The target was probable cystatin-16 from Bos taurus.

Target sequence: IQMEFVDISKDLDYFVVSVEFAVAWFNSDNTEEQAYKLLEVRRAQQKSWTMIYLMELDLGRTICKKHDEDIDNCPLQESPGERKVNCTFIVDSRPWFTQFTLLNST

Starting minibinder sequence: SLEEEKRIYLNKQAFKFQVRFIKLQYEKGSSIPFLKSVIINTIDFVFKNLSKEIAISLIKNNKEFQRLIKEVFSQ

A model of the two together, with the target as the first chain:
Amino acid sequence: IQMEFVDISKDLDYFVVSVEFAVAWFNSDNTEEQAYKLLEVRRAQQKSWTMIYLMELDLGRTICKKHDEDIDNCPLQESPGERKVNCTFIVDSRPWFTQFTLLNST
Amino acid sequence: SLEEEKRIYLNKQAFKFQVRFIKLQYEKGSSIPFLKSVIINTIDFVFKNLSKEIAISLIKNNKEFQRLIKEVFSQ
């Protein structure tokens, strides 16, 4: 039986932490010093009967560095240095084992 | 090295997600044995994957995690 991604609430706890992992991964892999933060969840899905989540996110570059405290409250950079990106991530999330795996990013 | 810096960054962030997860599970009424297990696994994770100094600092500086431990283990 083929398992498909189905729409879920973006507020589900396993999804929320999977999004946080994806954003942290993006910042860890991005060569820029500035931290990006979540602006919007465009798409929230779960592969049926699994802990695999698909998320389409809008991220915005902030004025803070990725190692600064409290990125969530950091202002976005304004034009002309404004930068926003749209990314899609697939994450296998096992928070009871503190284990998060990025399966795909685009 | 850059790869070691990325690893340390991600593991520090993973601690923060774990505190958020424990909080969300606690608020929705998940079982105490489950919450204790996740808290213990989170502590084990930071000591296994980060230096002792960093792990102690993460736990010491996170008041929400300290509050969750107190509330969960007092029951």
């Amino acid at each position: 039986i083929q398992m498909e991604f189905v729409d879920i609430s973006k507020d589900l706890d396993y999804f929320v932490v999977s999004v946080e992992f994806a954003v942290a991964w993006f910042n860890s892999d991005n060569t820029e010093e500035q931290a990006y933060k979540l602006l919007e969840v465009r798409r929230a899905q779960q592969k049926s009967w699994t802990m695999i989540y698909l998320m389409e996110l809008d991220l915005g570059r902030t004025i803070c560095k990725k190692h600064d405290e409290d990125i969530d409250n950091c202002p976005l950079q304004e034009s002309p240095g404004e930068r926003k990106v749209n990314c899609t991530f697939i994450v296998d999330s096992r928070p009871w084992f503190t284990q998060f795996t990025l399966l795909n990013s685009t | 090295s850059l790869e070691e810096e990325k690893r340390i960054y991600l593991n520090k962030q993973a601690f923060k997600f774990q505190v958020r997860f424990i909080k969300l599970q606690y608020e929705k009424g998940s079982s105490i044995p489950f919450l204790k297990s996740v808290i213990i696994n989170t502590i084990d994770f930071v000591f296994k994957n980060l230096s002792k100094e960093i792990a102690i600092s993460l736990i010491k500086n996170n008041k929400e995690f300290q509050r969750l431990i107190k509330e969960v283990f007092s029951q």

All structures were computed rather than measured, and each change in binding reflects how a prediction model rated that variant's interface.

## Design 1: R20H and Q25R

Two swaps altered the binder's first helix. R20H replaced an arginine that formed a salt bridge with target Glu20, and Q25R a glutamine that hydrogen-bonded to target Asp13. The design was predicted to bind far more tightly and became the baseline. His20 hydrogen-bonded to target Glu20, while Arg25 formed a salt bridge with target Asp13. These pairings probably suited the two acidic side chains better, though neither swap could be credited alone.

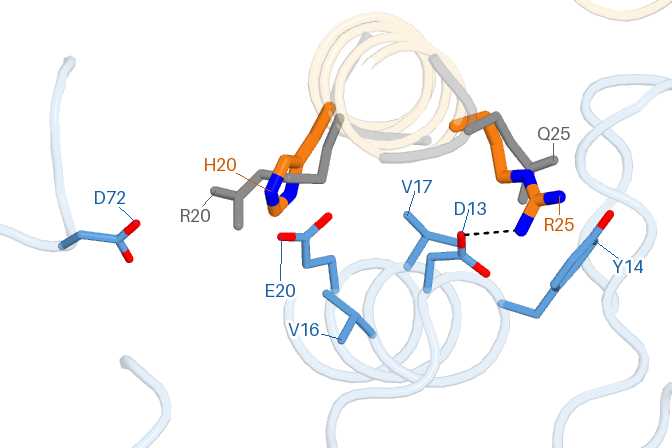
R20H and Q25R near target Asp13 and Glu20, with old side chains gray, new ones orange and target residues blue. Here and below, any dashes link polar atoms that lie close in one sampled model; the text counts only contacts that most of the models share.

## Design 2: L24M

L24M changed a first-helix leucine that lay against target Asp13 and Val16. The result was a predicted gain, and the swap joined the baseline. Met24 touched the same two residues, so its flexible, unbranched chain may simply have fitted them better.

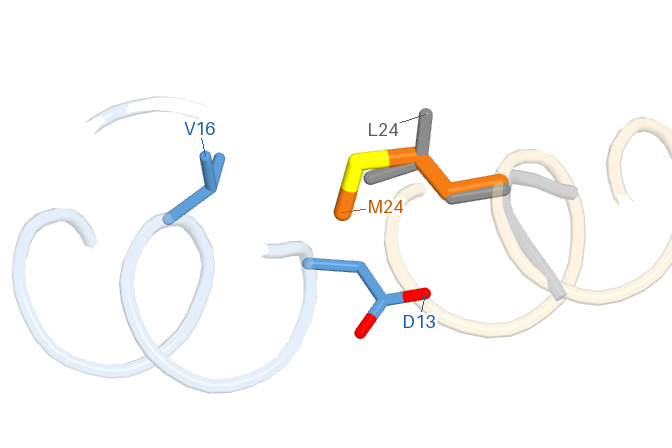
L24M beside target Asp13 and Val16.

## Design 3: Q13D and Q18Y

Q13D and Q18Y replaced two first-helix glutamines. Gln13 had touched target Ala24. Gln18 had nestled against target Pro95, Thr98 and Phe100, hydrogen-bonding to Thr98 and the Pro95 backbone. This design was a far poorer predicted binder and was dropped. It could not be placed reliably on the target, leaving the roles of the added charge and the added bulk unresolved.

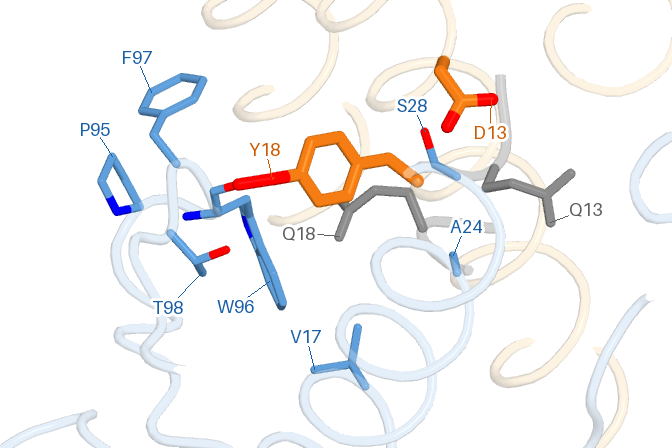
Q13D and Q18Y with target Ala24, Pro95 and Thr98.

## Design 4: K6N and V38W

K6N removed a first-helix lysine that touched target Ser28 and formed a salt bridge with target Asp29. V38W enlarged a second-helix valine resting on target Trp96. Predicted binding weakened, so the baseline stood. Asn6 hydrogen-bonded to the target's Lys66 and Ser28 backbone, and Trp38 still met target Trp96. Either the lost charge pair or the larger ring could have been responsible.

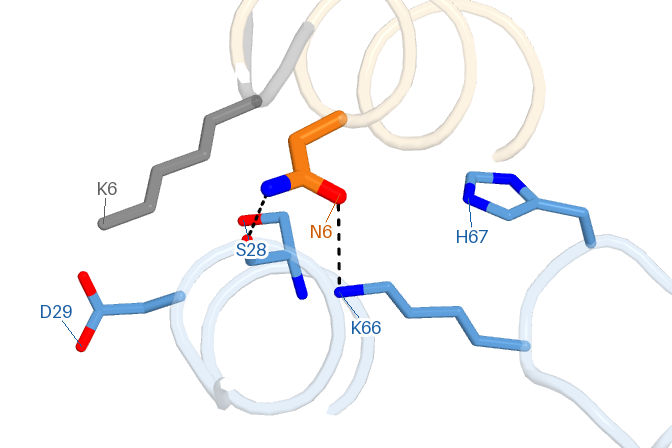
K6N near target Ser28, Asp29 and Lys66.

## Design 5: F21Y

F21Y added a hydroxyl to binder Phe21, which contacted target Tyr14, Val17 and Pro95. Predicted binding was essentially unchanged, and the swap was not kept. Tyr21 retained target Val17 and Pro95 while trading Tyr14 for Asp13, suggesting that the shared ring did most of the work.

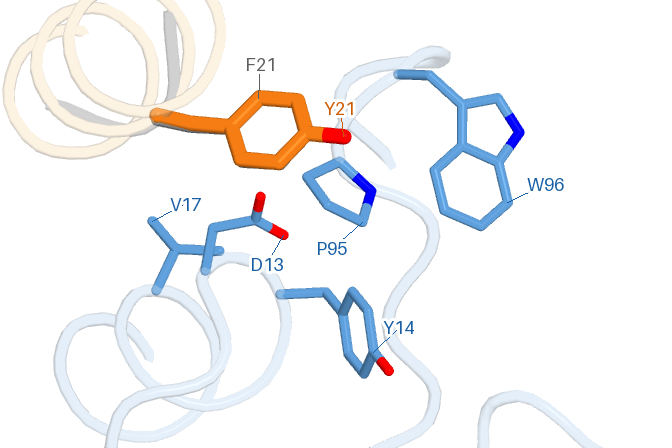
F21Y among target Asp13, Tyr14, Val17 and Pro95.

## Design 6: Y9E

Y9E replaced a first-helix tyrosine lying against target Asn27, Ser28 and Lys66. A large predicted loss ruled it out. Glu9 only grazed target His67, and binder Lys6 lost its hold on target Ser28 and Asp29. The ring had probably helped seat this end of the helix.

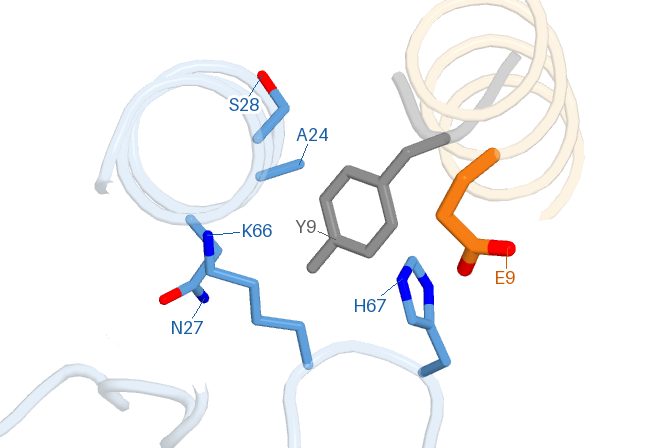
Y9E near target Asn27, Ser28, Lys66 and His67.

## Design 7: L10M

Binder Leu10 sat against target Phe21, Ala24 and Trp25 before the swap L10M. The design was predicted to bind about as tightly as the baseline, which was retained. Met10 kept those partners and added target Ser28, although binder Lys6 lost its salt bridge. The hydrophobic patch apparently accepted either side chain.

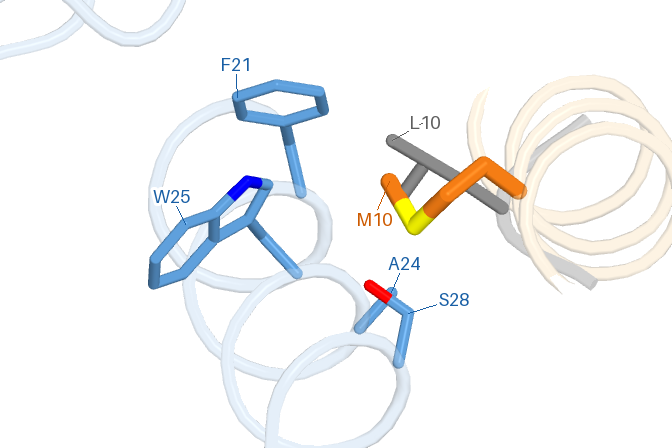
L10M with target Phe21, Ala24, Trp25 and Ser28.

## Design 8: T42S

T42S removed a methyl group from a second-helix threonine that only brushed target Thr98. It gave a poorer predicted binder and was set aside. Ser42 made the same marginal contact. Elsewhere, some contacts formed while binder Tyr9 lost target Asn27 and Lys66, but nothing at the swapped position explained the result.

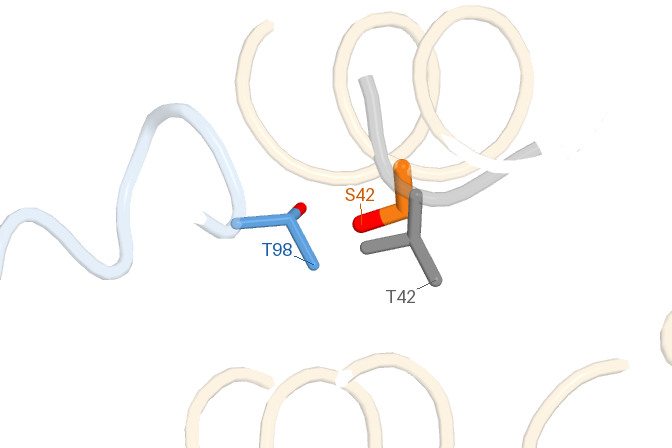
T42S beside target Thr98.

## Design 9: Y9W

Y9W put a larger ring where binder Tyr9 met target Asn27, Ser28 and Lys66. The design was predicted to bind far more weakly, so tyrosine stayed. Trp9 kept those contacts, added target Ala24 and His67, and hydrogen-bonded to the target's Lys66 backbone. As with Y9E, however, binder Lys6 let go of target Ser28 and Asp29. The bigger ring may have unsettled the end of the helix despite touching more of the target.

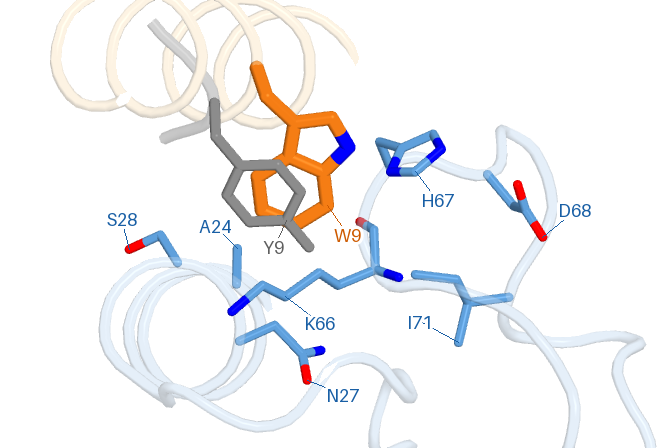
Y9W among target Ala24, Asn27, Ser28, Lys66 and His67.

## Design 10: H20Y

H20Y replaced the binder histidine that leaned on target Glu20 and hydrogen-bonded to it. The predicted loss was large, and histidine was retained. No dependable arrangement of the complex emerged, but tyrosine may have been too long to reproduce that bond.

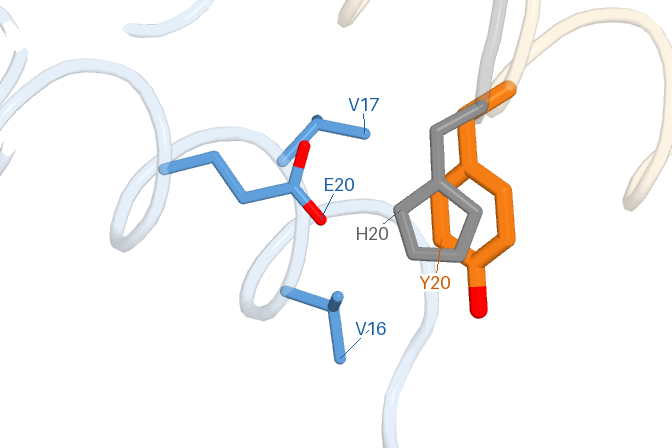
H20Y near target Val16, Val17 and Glu20.

## Design 11: M24V

M24V shortened the binder side chain that spanned target Asp13 and Val16. Binding was predicted to weaken, leaving the baseline in place. Val24 scarcely reached target Asp13, and binder Gln18 and His20 lost some packing. Valine was probably too short, and its branching near the backbone also suits helices less well.

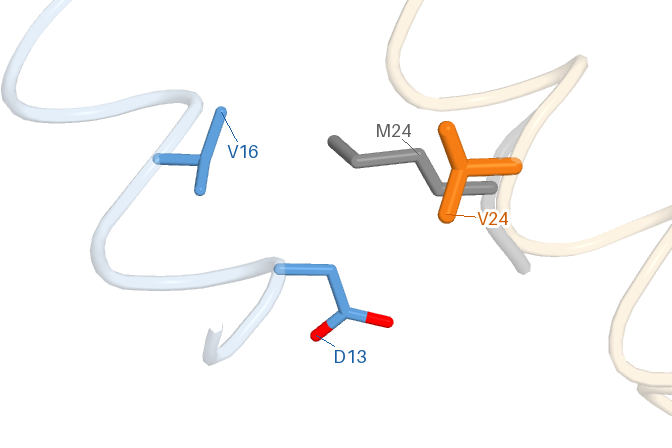
M24V beside target Asp13 and Val16.

## Design 12: Q18Y and M24W

Q18Y replaced the glutamine bonded to target Pro95 and Thr98, while M24W replaced the methionine on target Asp13 and Val16. Together they made a far poorer predicted binder, and neither was kept. The modelled complex was too uncertain to show contacts, though either large ring might have disturbed the fit.

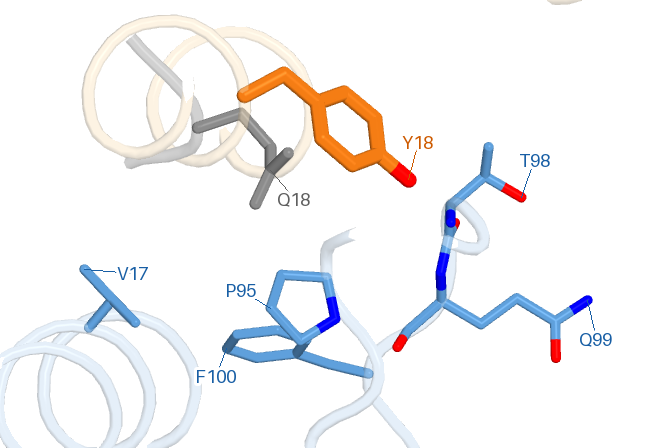
Q18Y near target Pro95, Thr98 and Phe100.

## Design 13: Y9E and Q13L

Y9E removed the ring lying on target Asn27, Ser28 and Lys66, and Q13L changed the glutamine touching target Ala24. The pair brought a large predicted loss and was discarded. The binder's placement was unreliable. Since Y9E had been very costly alone, this said little about Leu13.

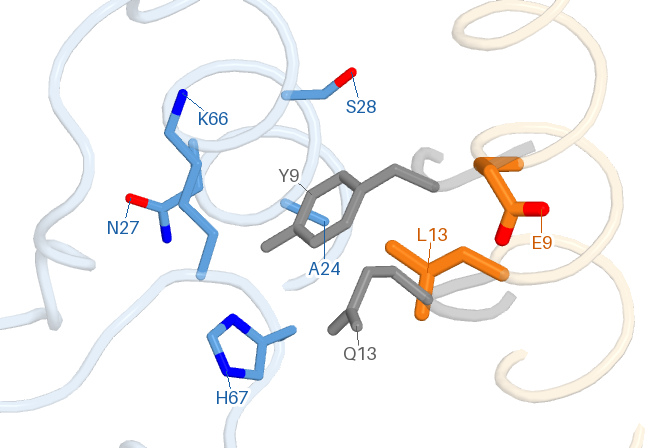
Y9E and Q13L with target Ala24, Asn27, Ser28 and Lys66.

## Design 14: M24H

M24H introduced a polar ring where binder Met24 met target Asp13 and Val16. This design was predicted to bind more weakly, so methionine remained. His24 found no consistent partner on the target. Taken with leucine and valine, it suggested that the position needed a nonpolar chain with reach and flexibility.

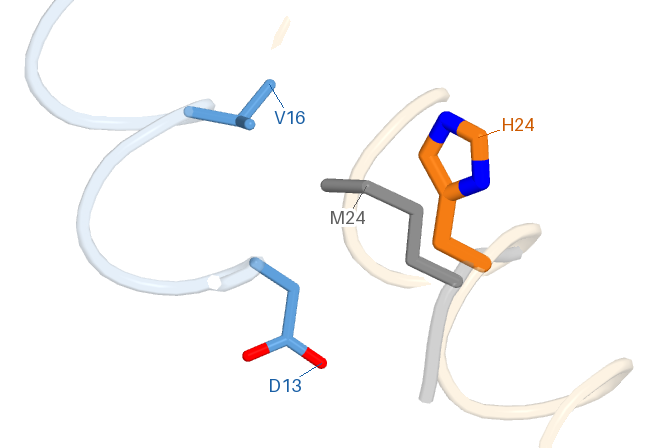
M24H beside target Asp13 and Val16.

## Design 15: Y9R and Q18W

Y9R replaced the tyrosine beside target Asn27, Ser28 and Lys66, and Q18W the glutamine bonded to target Pro95 and Thr98. Predicted binding fell steeply, and both swaps were dropped. No new contacts could be trusted. Arginine may have been repelled by target Lys66, or tryptophan may have been too bulky.

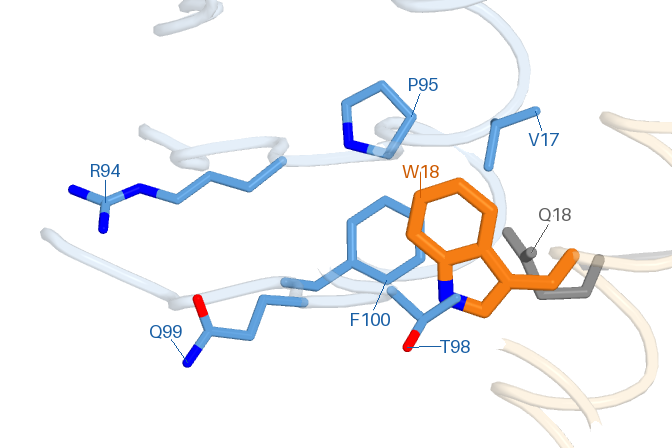
Q18W near target Pro95, Thr98 and Phe100.

## Design 16: A14I

A14I enlarged a first-helix alanine that had no consistent contact with the target. The design was a better predicted binder and became the baseline. Ile14 reached target Phe21 and Phe100, probably filling hydrophobic space between the helix and those rings that alanine had left empty.

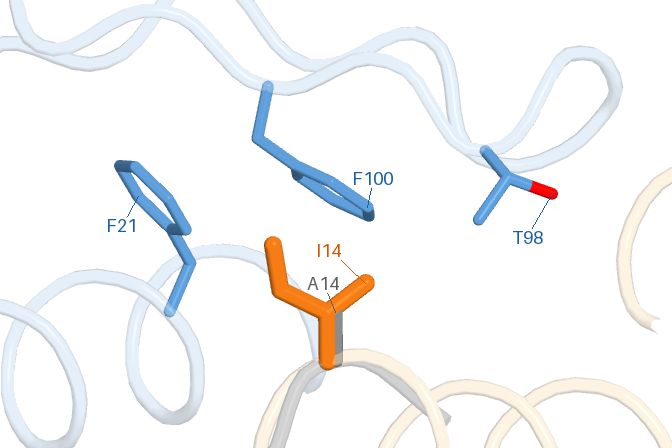
A14I with target Phe21, Thr98 and Phe100.

## Design 17: K28Y and N41F

K28Y removed a first-helix salt bridge to target Asp13, and N41F removed a second-helix hydrogen bond to the backbone of target Trp96. Predicted binding hardly moved, and the baseline was kept. Tyr28 made no lasting contact, while Phe41 rested on target Phe97. The new packing may have offset the losses, or those polar contacts may have mattered little.

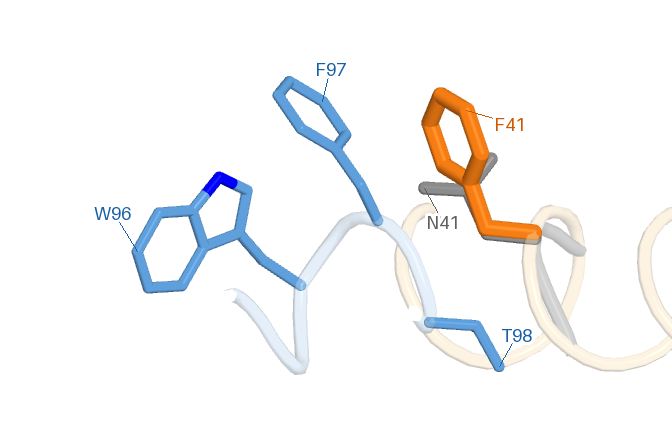
N41F near target Trp96, Phe97 and Thr98.

## Design 18: Q18Y

Q18Y, now alone, replaced the glutamine that lay against target Phe100 and hydrogen-bonded to target Pro95 and Thr98. The design was predicted to bind far more weakly and was not adopted. Tyr18 still touched those residues, but bonded instead to the backbone of target Thr98 and Gln99. Neighboring binder Phe17 lost target Val17 and Phe100 while gaining Ala24. The ring probably disrupted both glutamine's bonding pattern and the adjacent packing, which could also account for the earlier designs carrying this swap.

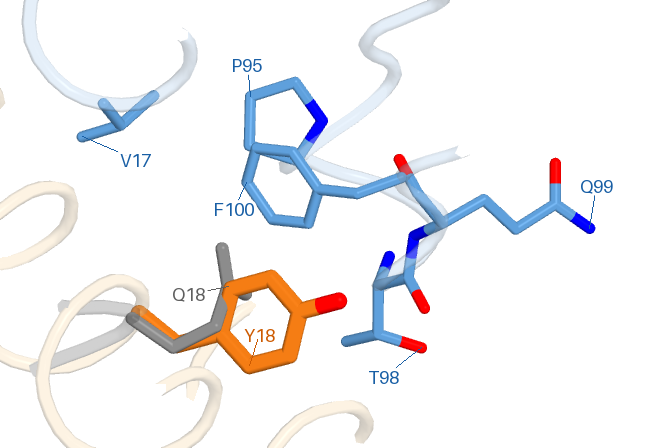
Q18Y among target Pro95, Thr98, Gln99 and Phe100.

## What the predictions favored

Design 16 was the best overall. Carrying A14I, R20H, L24M and Q25R, it was predicted to bind far more tightly than the start.

Final sequence: SLEEEKRIYLNKQIFKFQVHFIKMRYEKGSSIPFLKSVIINTIDFVFKNLSKEIAISLIKNNKEFQRLIKEVFSQ

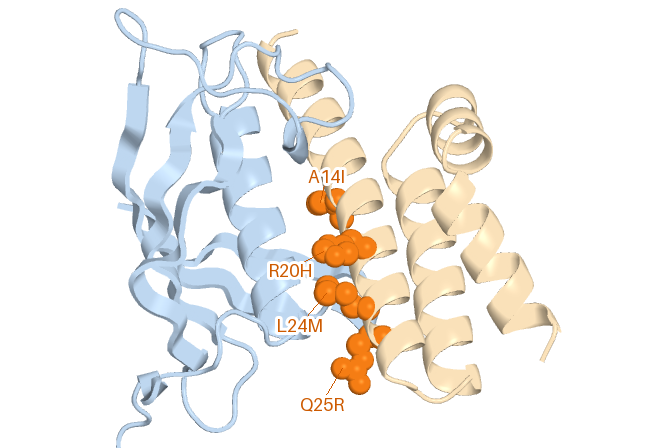
The final complex, with the target pale blue, the binder pale orange and side chains that differ from the start as orange spheres.

The binder's first helix carried most of the modelled interface, supported by second-helix contacts with target Trp96 and Thr98. The predictions favored a hydrophobic center, with binder Leu10, Ile14 and Phe17 around target Phe21, an aromatic ring at binder position 21, and flexible Met24 reaching target Val16. Around it, they favored closely fitted polar groups: binder Tyr9 by target Asn27 and Lys66, Gln18 bonded to target Pro95 and Thr98, and His20 and Arg25 together facing target Glu20 and Asp13.

The swaps to avoid in the binder were glutamate or tryptophan at position 9, tyrosine at 18 or 20, valine or histidine at 24, and serine at 42. Added bulk improved predicted binding where a small residue fell short of a hydrophobic patch, but was costly at the already well-fitted positions 9, 18 and 20.